The target is a class IV aminotransferase from Candidatus Roizmanbacteria, possibly a single domain of it.

Target sequence: MLYLNHHRHILEGTTSNFFTVIGGTLITPKGGILLGITRGVVIELAKKLIIPIIETDLLYSQIPLFDEAFITASNKEVMPVVEIDDQIVGNGKVGRITKRLMSAYTLLR

Starting nanobody, numbered sequentially rather than by an antibody scheme: QVQLVESGGGLVQAGGSLRLSCAASGFTVSSSDMYWYRQAPGKEREWVAAILTKLRQTEYADSVKGRFTISRDNAKNTVYLQMNSLKPEDTAVYYCYVNRRQGYWGQGTQVTVSA

In silico complex, binder last:
């Protein structure tokens, strides 16, 4: 479940932070969210892997542009998201950048 | 083949301005997200600015927001970084970057800001 503010900005899930990949750029919301520890770890991993990572607002109407998506859950995992409210993300499969971050996260443990 | 060539770096006093250029070949700058990064001595390379083509917006690191402007000239296939109100902490090698199936870096251009 994703929370929206009154401008329909994508904020976060109930116990998670949201990430998307658009055009090779990793994007996560910055305003009006709770900043989870796992979110911070993933941002630092992206920087080390030279994956462009930008913290900026995302609109619900931009979901058709999402090539990949994932959430960072309170149980310290990277969890792929391939569908949002019956909209398929990208090609409906776990994307390449998401897989790189999942693998990098697992190696930290 | 993709190539990026940065230029326009130099020595400038604090409060001054420089414009960096990134001449691209092997692809069209208007078809990709384009980025500036920088690396200060003894520090890790950090993101500075981006043109996000699909989102049709520009983004900046907080440390440079309001002072730096990223732009492009499609006719020249070139991306620019206008740097105003420069501070000594902006001293770094500045790199242009694009990801087209793999990451491509320019050679970098040195910017030195003296007090």

Every structure and outcome below is a computed prediction, and no binding was measured.

The first candidate carries L55R+E59D, both in CDR2, and its predicted affinity falls far below that of the starting baseline. The binder's Leu55 lies against target Ile22 and Gln62, while its Glu59 rests on target Ile54 and hydrogen-bonds to Thr56. The candidate cannot be placed reliably on the target. Arginine may bring charge to a site suited to hydrocarbon, or the shorter aspartate may fall short of Thr56.

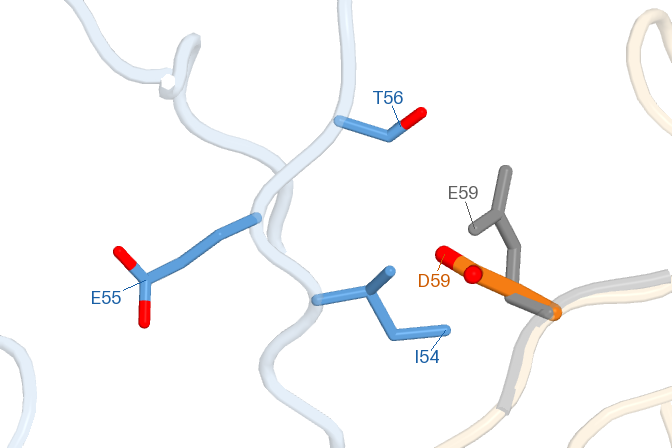
E59D, laid onto the earlier design's pose near target Ile54, Glu55 and Thr56, with the old side chain gray, the new one orange and target residues blue. Here and below, any dashes link polar atoms that lie close in one sampled model; only those that persist from model to model count as bonds in the text.

With D33N+N99T, the modelled interaction gets much stronger. In CDR1, Asn33 keeps the hydrogen bond that aspartate made to target Thr25 and adds bonds to the backbone of Ile22 and Gly23. An amide can donate hydrogen bonds as well as accept them, which a charged carboxylate cannot. In CDR3, Thr99 grazes target Gly24, where asparagine had no lasting contact. The new bonds are the likelier cause, though neither substitution is tested alone, and both enter the baseline.

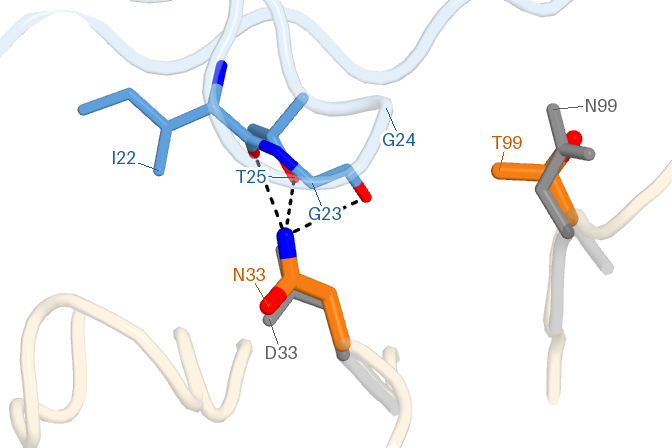
D33N+N99T beside target Ile22, Gly23, Gly24 and Thr25.

Y35I+K54H underperforms in silico by a wide margin. In CDR1, Ile35 still meets target Pro52 but lacks the tyrosine's hydrogen bond to Thr25. In CDR2, His54 stays against target Ile22 without the lysine's salt bridge to Asp67. The binder's Leu52 also leaves Thr25. Framework Trp47 and Asp62 gain polar contacts, which apparently cannot make up for the losses, and the baseline stands.

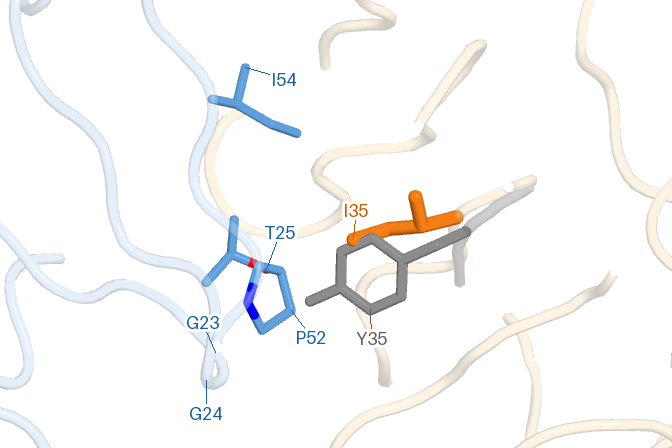
Y35I with target Thr25, Pro52 and Ile54.

For A50P+Y97I, predicted affinity drops steeply, and no dependable pose emerges. The binder's Ala50, in CDR2, only brushes target Ile54, but proline there could distort the backbone. Tyr97 in CDR3 covers target Ile50 and Pro52 and hydrogen-bonds to the Ile50 backbone, a combination that isoleucine cannot supply. Either change could be responsible.

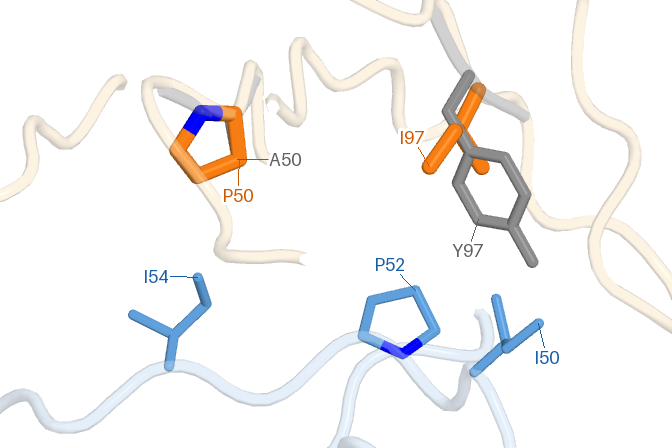
A50P+Y97I near target Ile50, Pro52 and Ile54.

Y35F+R100N outperforms the baseline in silico and replaces it. Phe35 gives up the hydrogen bond to target Thr25 but rests against both Thr25 and Pro52. Since Ile35 reached only Pro52, the ring may matter more than the hydroxyl. In CDR3, Asn100 drops the arginine's faint contact with target Arg96, perhaps easing repulsion between like charges. Elsewhere, the binder's Gln57 gains a hydrogen bond to Thr56, Leu52 leaves Thr25, and Lys54 loses its salt bridge. The improvement cannot be assigned to one substitution.

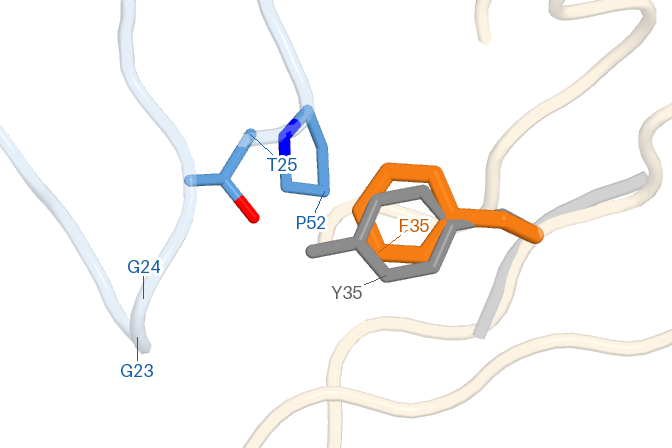
Y35F with target Gly23, Gly24, Thr25 and Pro52.

K54R+E59S weakens the modelled interaction. Arg54 restores the salt bridge to target Asp67 and stays against Ile22, but lacks the contact that lysine now makes with Leu65. Ser59 only skims target Ile54 and Thr56, without the glutamate's hydrogen bond. As with aspartate, a shorter side chain at position 59 may lack the necessary reach.

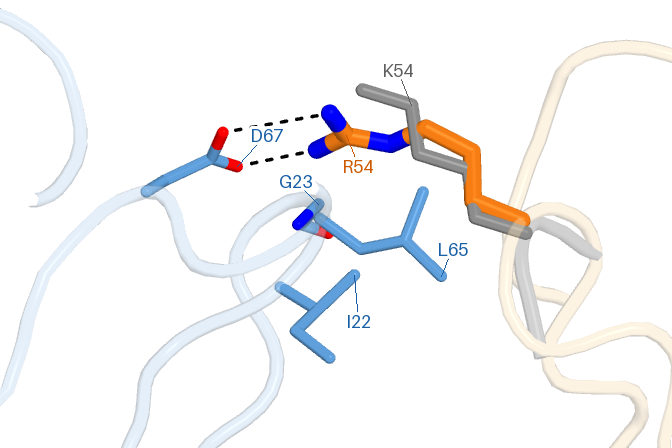
K54R among target Ile22, Gly23, Leu65 and Asp67.

N33Y+R101Y sends predicted affinity sharply down. Tyr33 leans on target Ile22 and Thr25 but forfeits the asparagine's hydrogen bonds. In CDR3, Tyr101 trades a backbone hydrogen bond to target Arg96 for a broad patch that includes Val21, Gly24 and Ile97, with a hydrogen bond to Glu68. The added surface does not rescue the candidate, which suggests that the precise polar fit at position 33 counts for more.

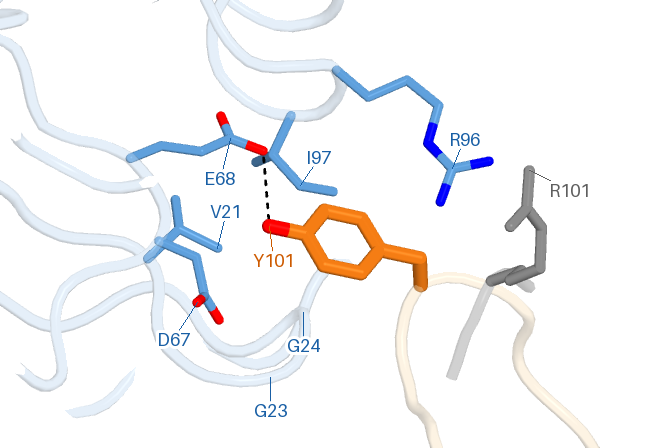
R101Y with target Val21, Gly24, Glu68, Arg96 and Ile97.

The candidate K54W+T99H heavily underperforms in silico. Trp54 keeps target Ile22 but loses Leu65, and His99 keeps target Gly24 but loses Pro52, which threonine reaches in the current baseline. The binder's Phe35 gains contact with target Ile54, yet Asn33 loses its bond to Gly23 and Glu59 no longer nestles against Thr56. The bulkier rings may nudge neighbouring residues out of place.

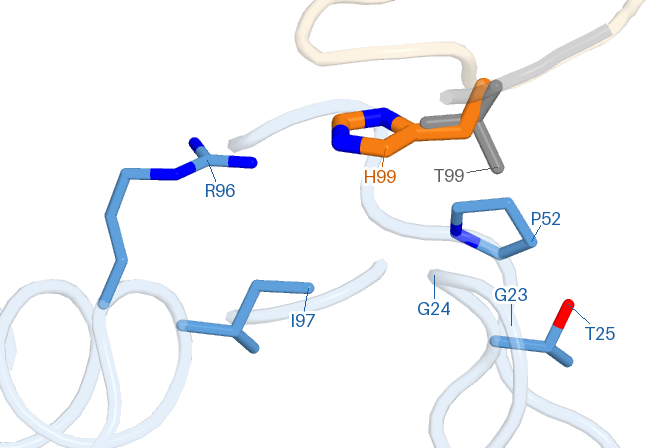
T99H near target Gly24, Thr25 and Pro52.

T53S+Q57L, both in CDR2, leaves predicted affinity about level. Neither threonine nor serine at position 53 engages the target consistently. Leu57 exchanges the glutamine's hydrogen bond to target Thr56 for a light touch, while the binder's Leu55 picks up Ile27. The lost bond seems dispensable or offset, and the baseline is retained.

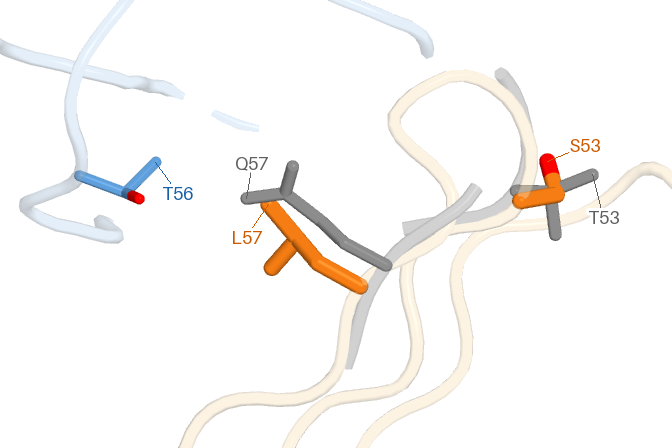
T53S+Q57L with target Thr56.

With V29S+L52I, the modelled interaction is essentially unchanged. Position 29 in CDR1 has no stable contact with either side chain. The binder's Ile52 preserves the leucine's contact with target Ile54 and adds Thr25, so a similar branched hydrocarbon appears acceptable. Further contacts form at binder Phe35, Trp47 and Asn100 without a clear benefit, and neither substitution is kept.

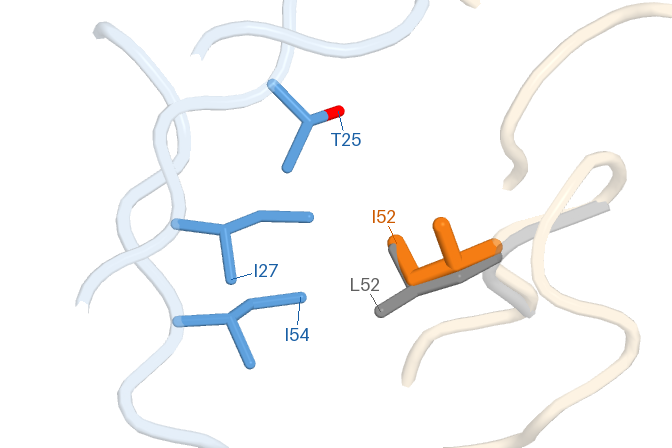
L52I beside target Thr25, Ile27 and Ile54.

Predicted affinity falls a long way with N33H+L55A, and the binder's placement becomes uncertain. Histidine can form hydrogen bonds, but its ring may not fit where Asn33 meets the target's Ile22 and Gly23 backbone. Alanine removes most of the side chain that Leu55 lays against target Ile22 and Gln62. Either loss could unsettle the pose.

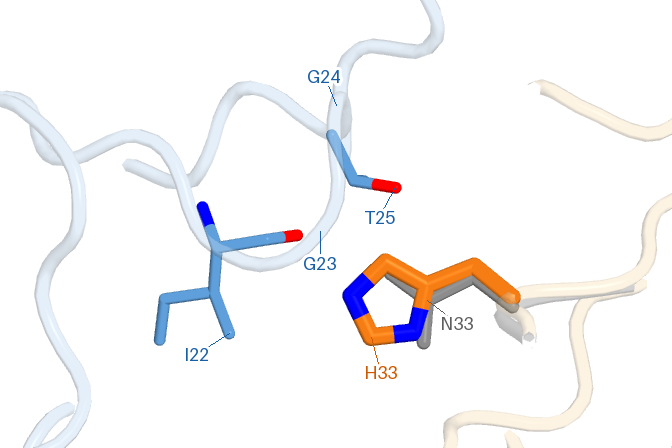
N33H, laid onto the earlier design's pose by target Ile22, Gly23, Gly24 and Thr25.

R101I+G103S performs about as well as the baseline in silico and is not adopted. Both positions lie in CDR3. Ile101 has only marginal contact with target Arg96 in place of the earlier backbone hydrogen bond, and position 103 forms no persistent contact before or after. The arginine at 101 therefore seems to contribute little.

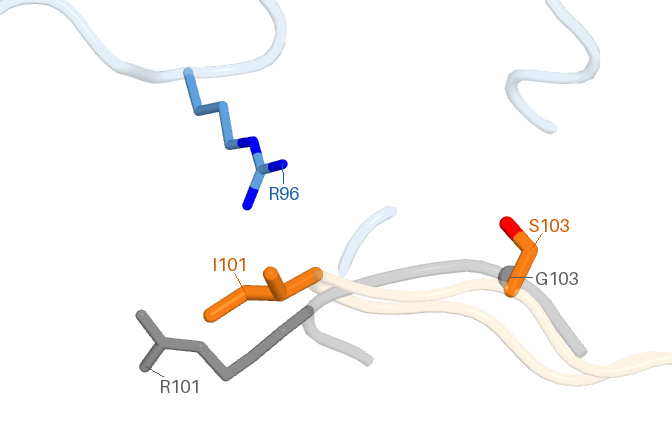
R101I+G103S with target Arg96.

Under L55S+N100L, the modelled interaction gets far weaker and has no trustworthy pose. The binder's Asn100 has no regular partner on the target, whereas Leu55 contacts Ile22 and Gln62. Suspicion falls mainly on the small, polar serine, although leucine could also disturb the CDR3 loop.

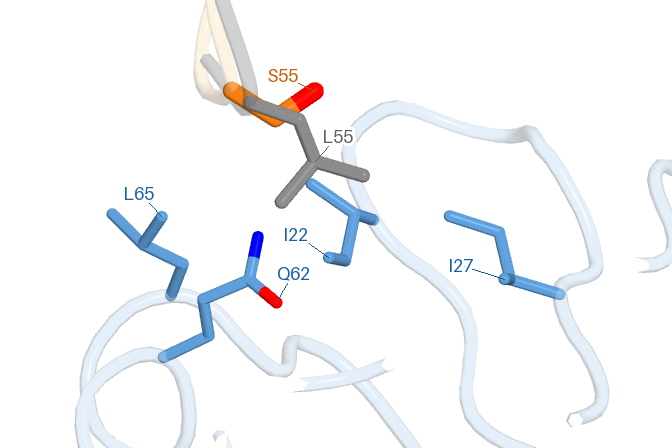
L55S among target Ile22, Ile27, Gln62 and Leu65.

L52M+L55M also underperforms badly in silico. Met52 still meets target Ile54, and Met55 keeps target Ile22 while swapping Gln62 for Ile27. The binder's Gln57 loses its bond to Thr56. These modest shifts do not readily explain so large a decline. A branched shape may matter here in addition to hydrophobicity.

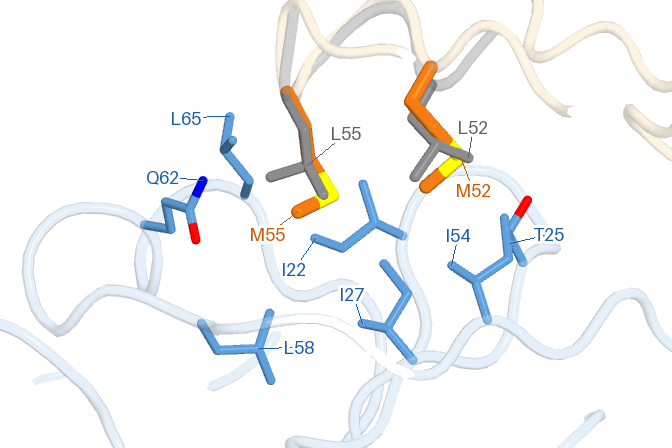
L52M+L55M with target Ile22, Ile27, Ile54 and Gln62.

N33K+L55R greatly lowers predicted affinity, leaving no credible arrangement of the complex. Long, positively charged side chains replace both the compact amide bonded to the target's Ile22, Gly23 and Thr25 and the leucine beside Ile22 and Gln62. Each probably fits poorly, in line with earlier candidates that replace these residues.

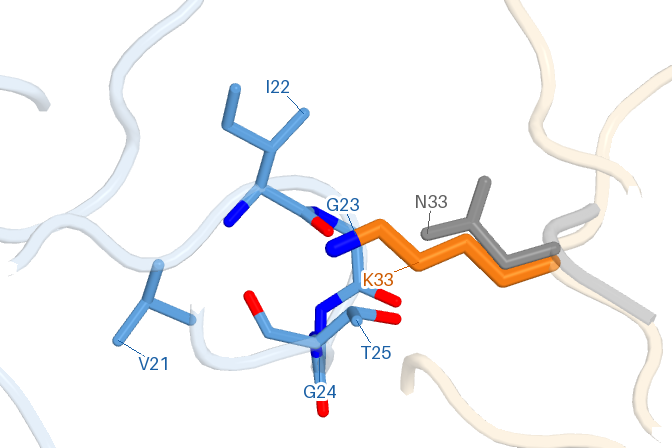
N33K, laid onto the earlier design's pose near target Ile22, Gly23 and Thr25.

Q57R+Y97S makes the modelled interaction much weaker. Arg57 hydrogen-bonds to the backbone of target Asp57, where glutamine bonded to Thr56. Ser97 loses the tyrosine's hold on target Ile50 and Pro52. The binder's Asn33 also loses its bond to Gly23, while Phe35 gains contact with Ile54. Because position 57 tolerated leucine, the missing tyrosine is the more plausible cause.

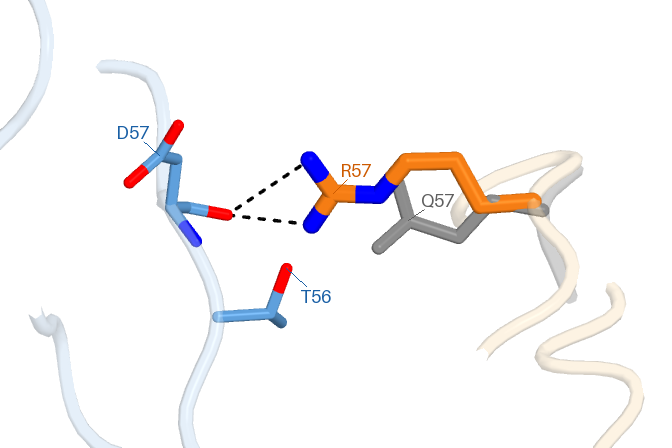
Q57R beside target Thr56 and Asp57.

The candidate L52G+N100K falls far behind the baseline in predicted affinity, and its pose cannot be resolved. Glycine removes the binder side chain that covers target Ile54 and may loosen CDR2. Lysine returns positive charge to position 100, where arginine once lay near target Arg96. Their effects cannot be separated.

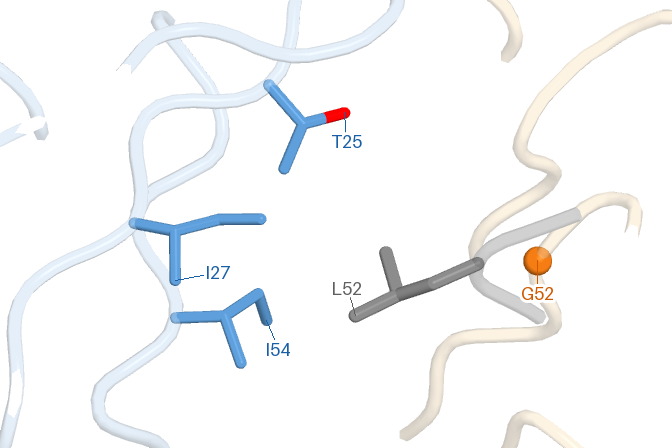
L52G, laid onto the earlier design's pose near target Thr25, Ile27 and Ile54.

The best design overall is the standing baseline, D33N+Y35F+N99T+R100N. It far outperforms the starting nanobody in silico, although its interface is predicted with only moderate confidence.

Final sequence: QVQLVESGGGLVQAGGSLRLSCAASGFTVSSSNMFWYRQAPGKEREWVAAILTKLRQTEYADSVKGRFTISRDNAKNTVYLQMNSLKPEDTAVYYCYVTNRQGYWGQGTQVTVSA

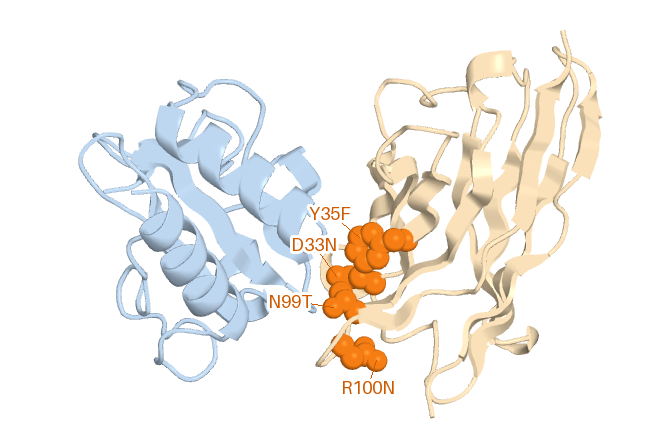
The whole final complex, with the target pale blue, the binder pale orange and the side chains that differ from the start as orange spheres.

Against this target, the predictions favor precise hydrogen bonding flanked by well-fitted hydrophobic groups, with the caution that substitutions were always tested in pairs. Binder position 33 does best with a compact amide that meets the target's Ile22 and Gly23 backbone and Thr25. Aromatic rings at 35 and 97 cover target Pro52, with Phe35 also reaching Thr25 and Tyr97 bonding to the Ile50 backbone. A small threonine at 99 fits beside them, and neutral asparagine is favored at 100. In CDR2, the preferred residues are leucine or isoleucine at 52 against target Ile54, lysine at 54 along Ile22 and Leu65, leucine at 55 against Ile22 and Gln62, and glutamate at 59 to reach Thr56. Binder positions 29, 53, 57, 101 and 103 accept some change without predicted gain. The predictions disfavor bulk or charge at 33, rings at 54 or 99, shorter side chains at 59, loss of the rings at 35 or 97, glycine or methionine at 52, and every tested replacement of Leu55.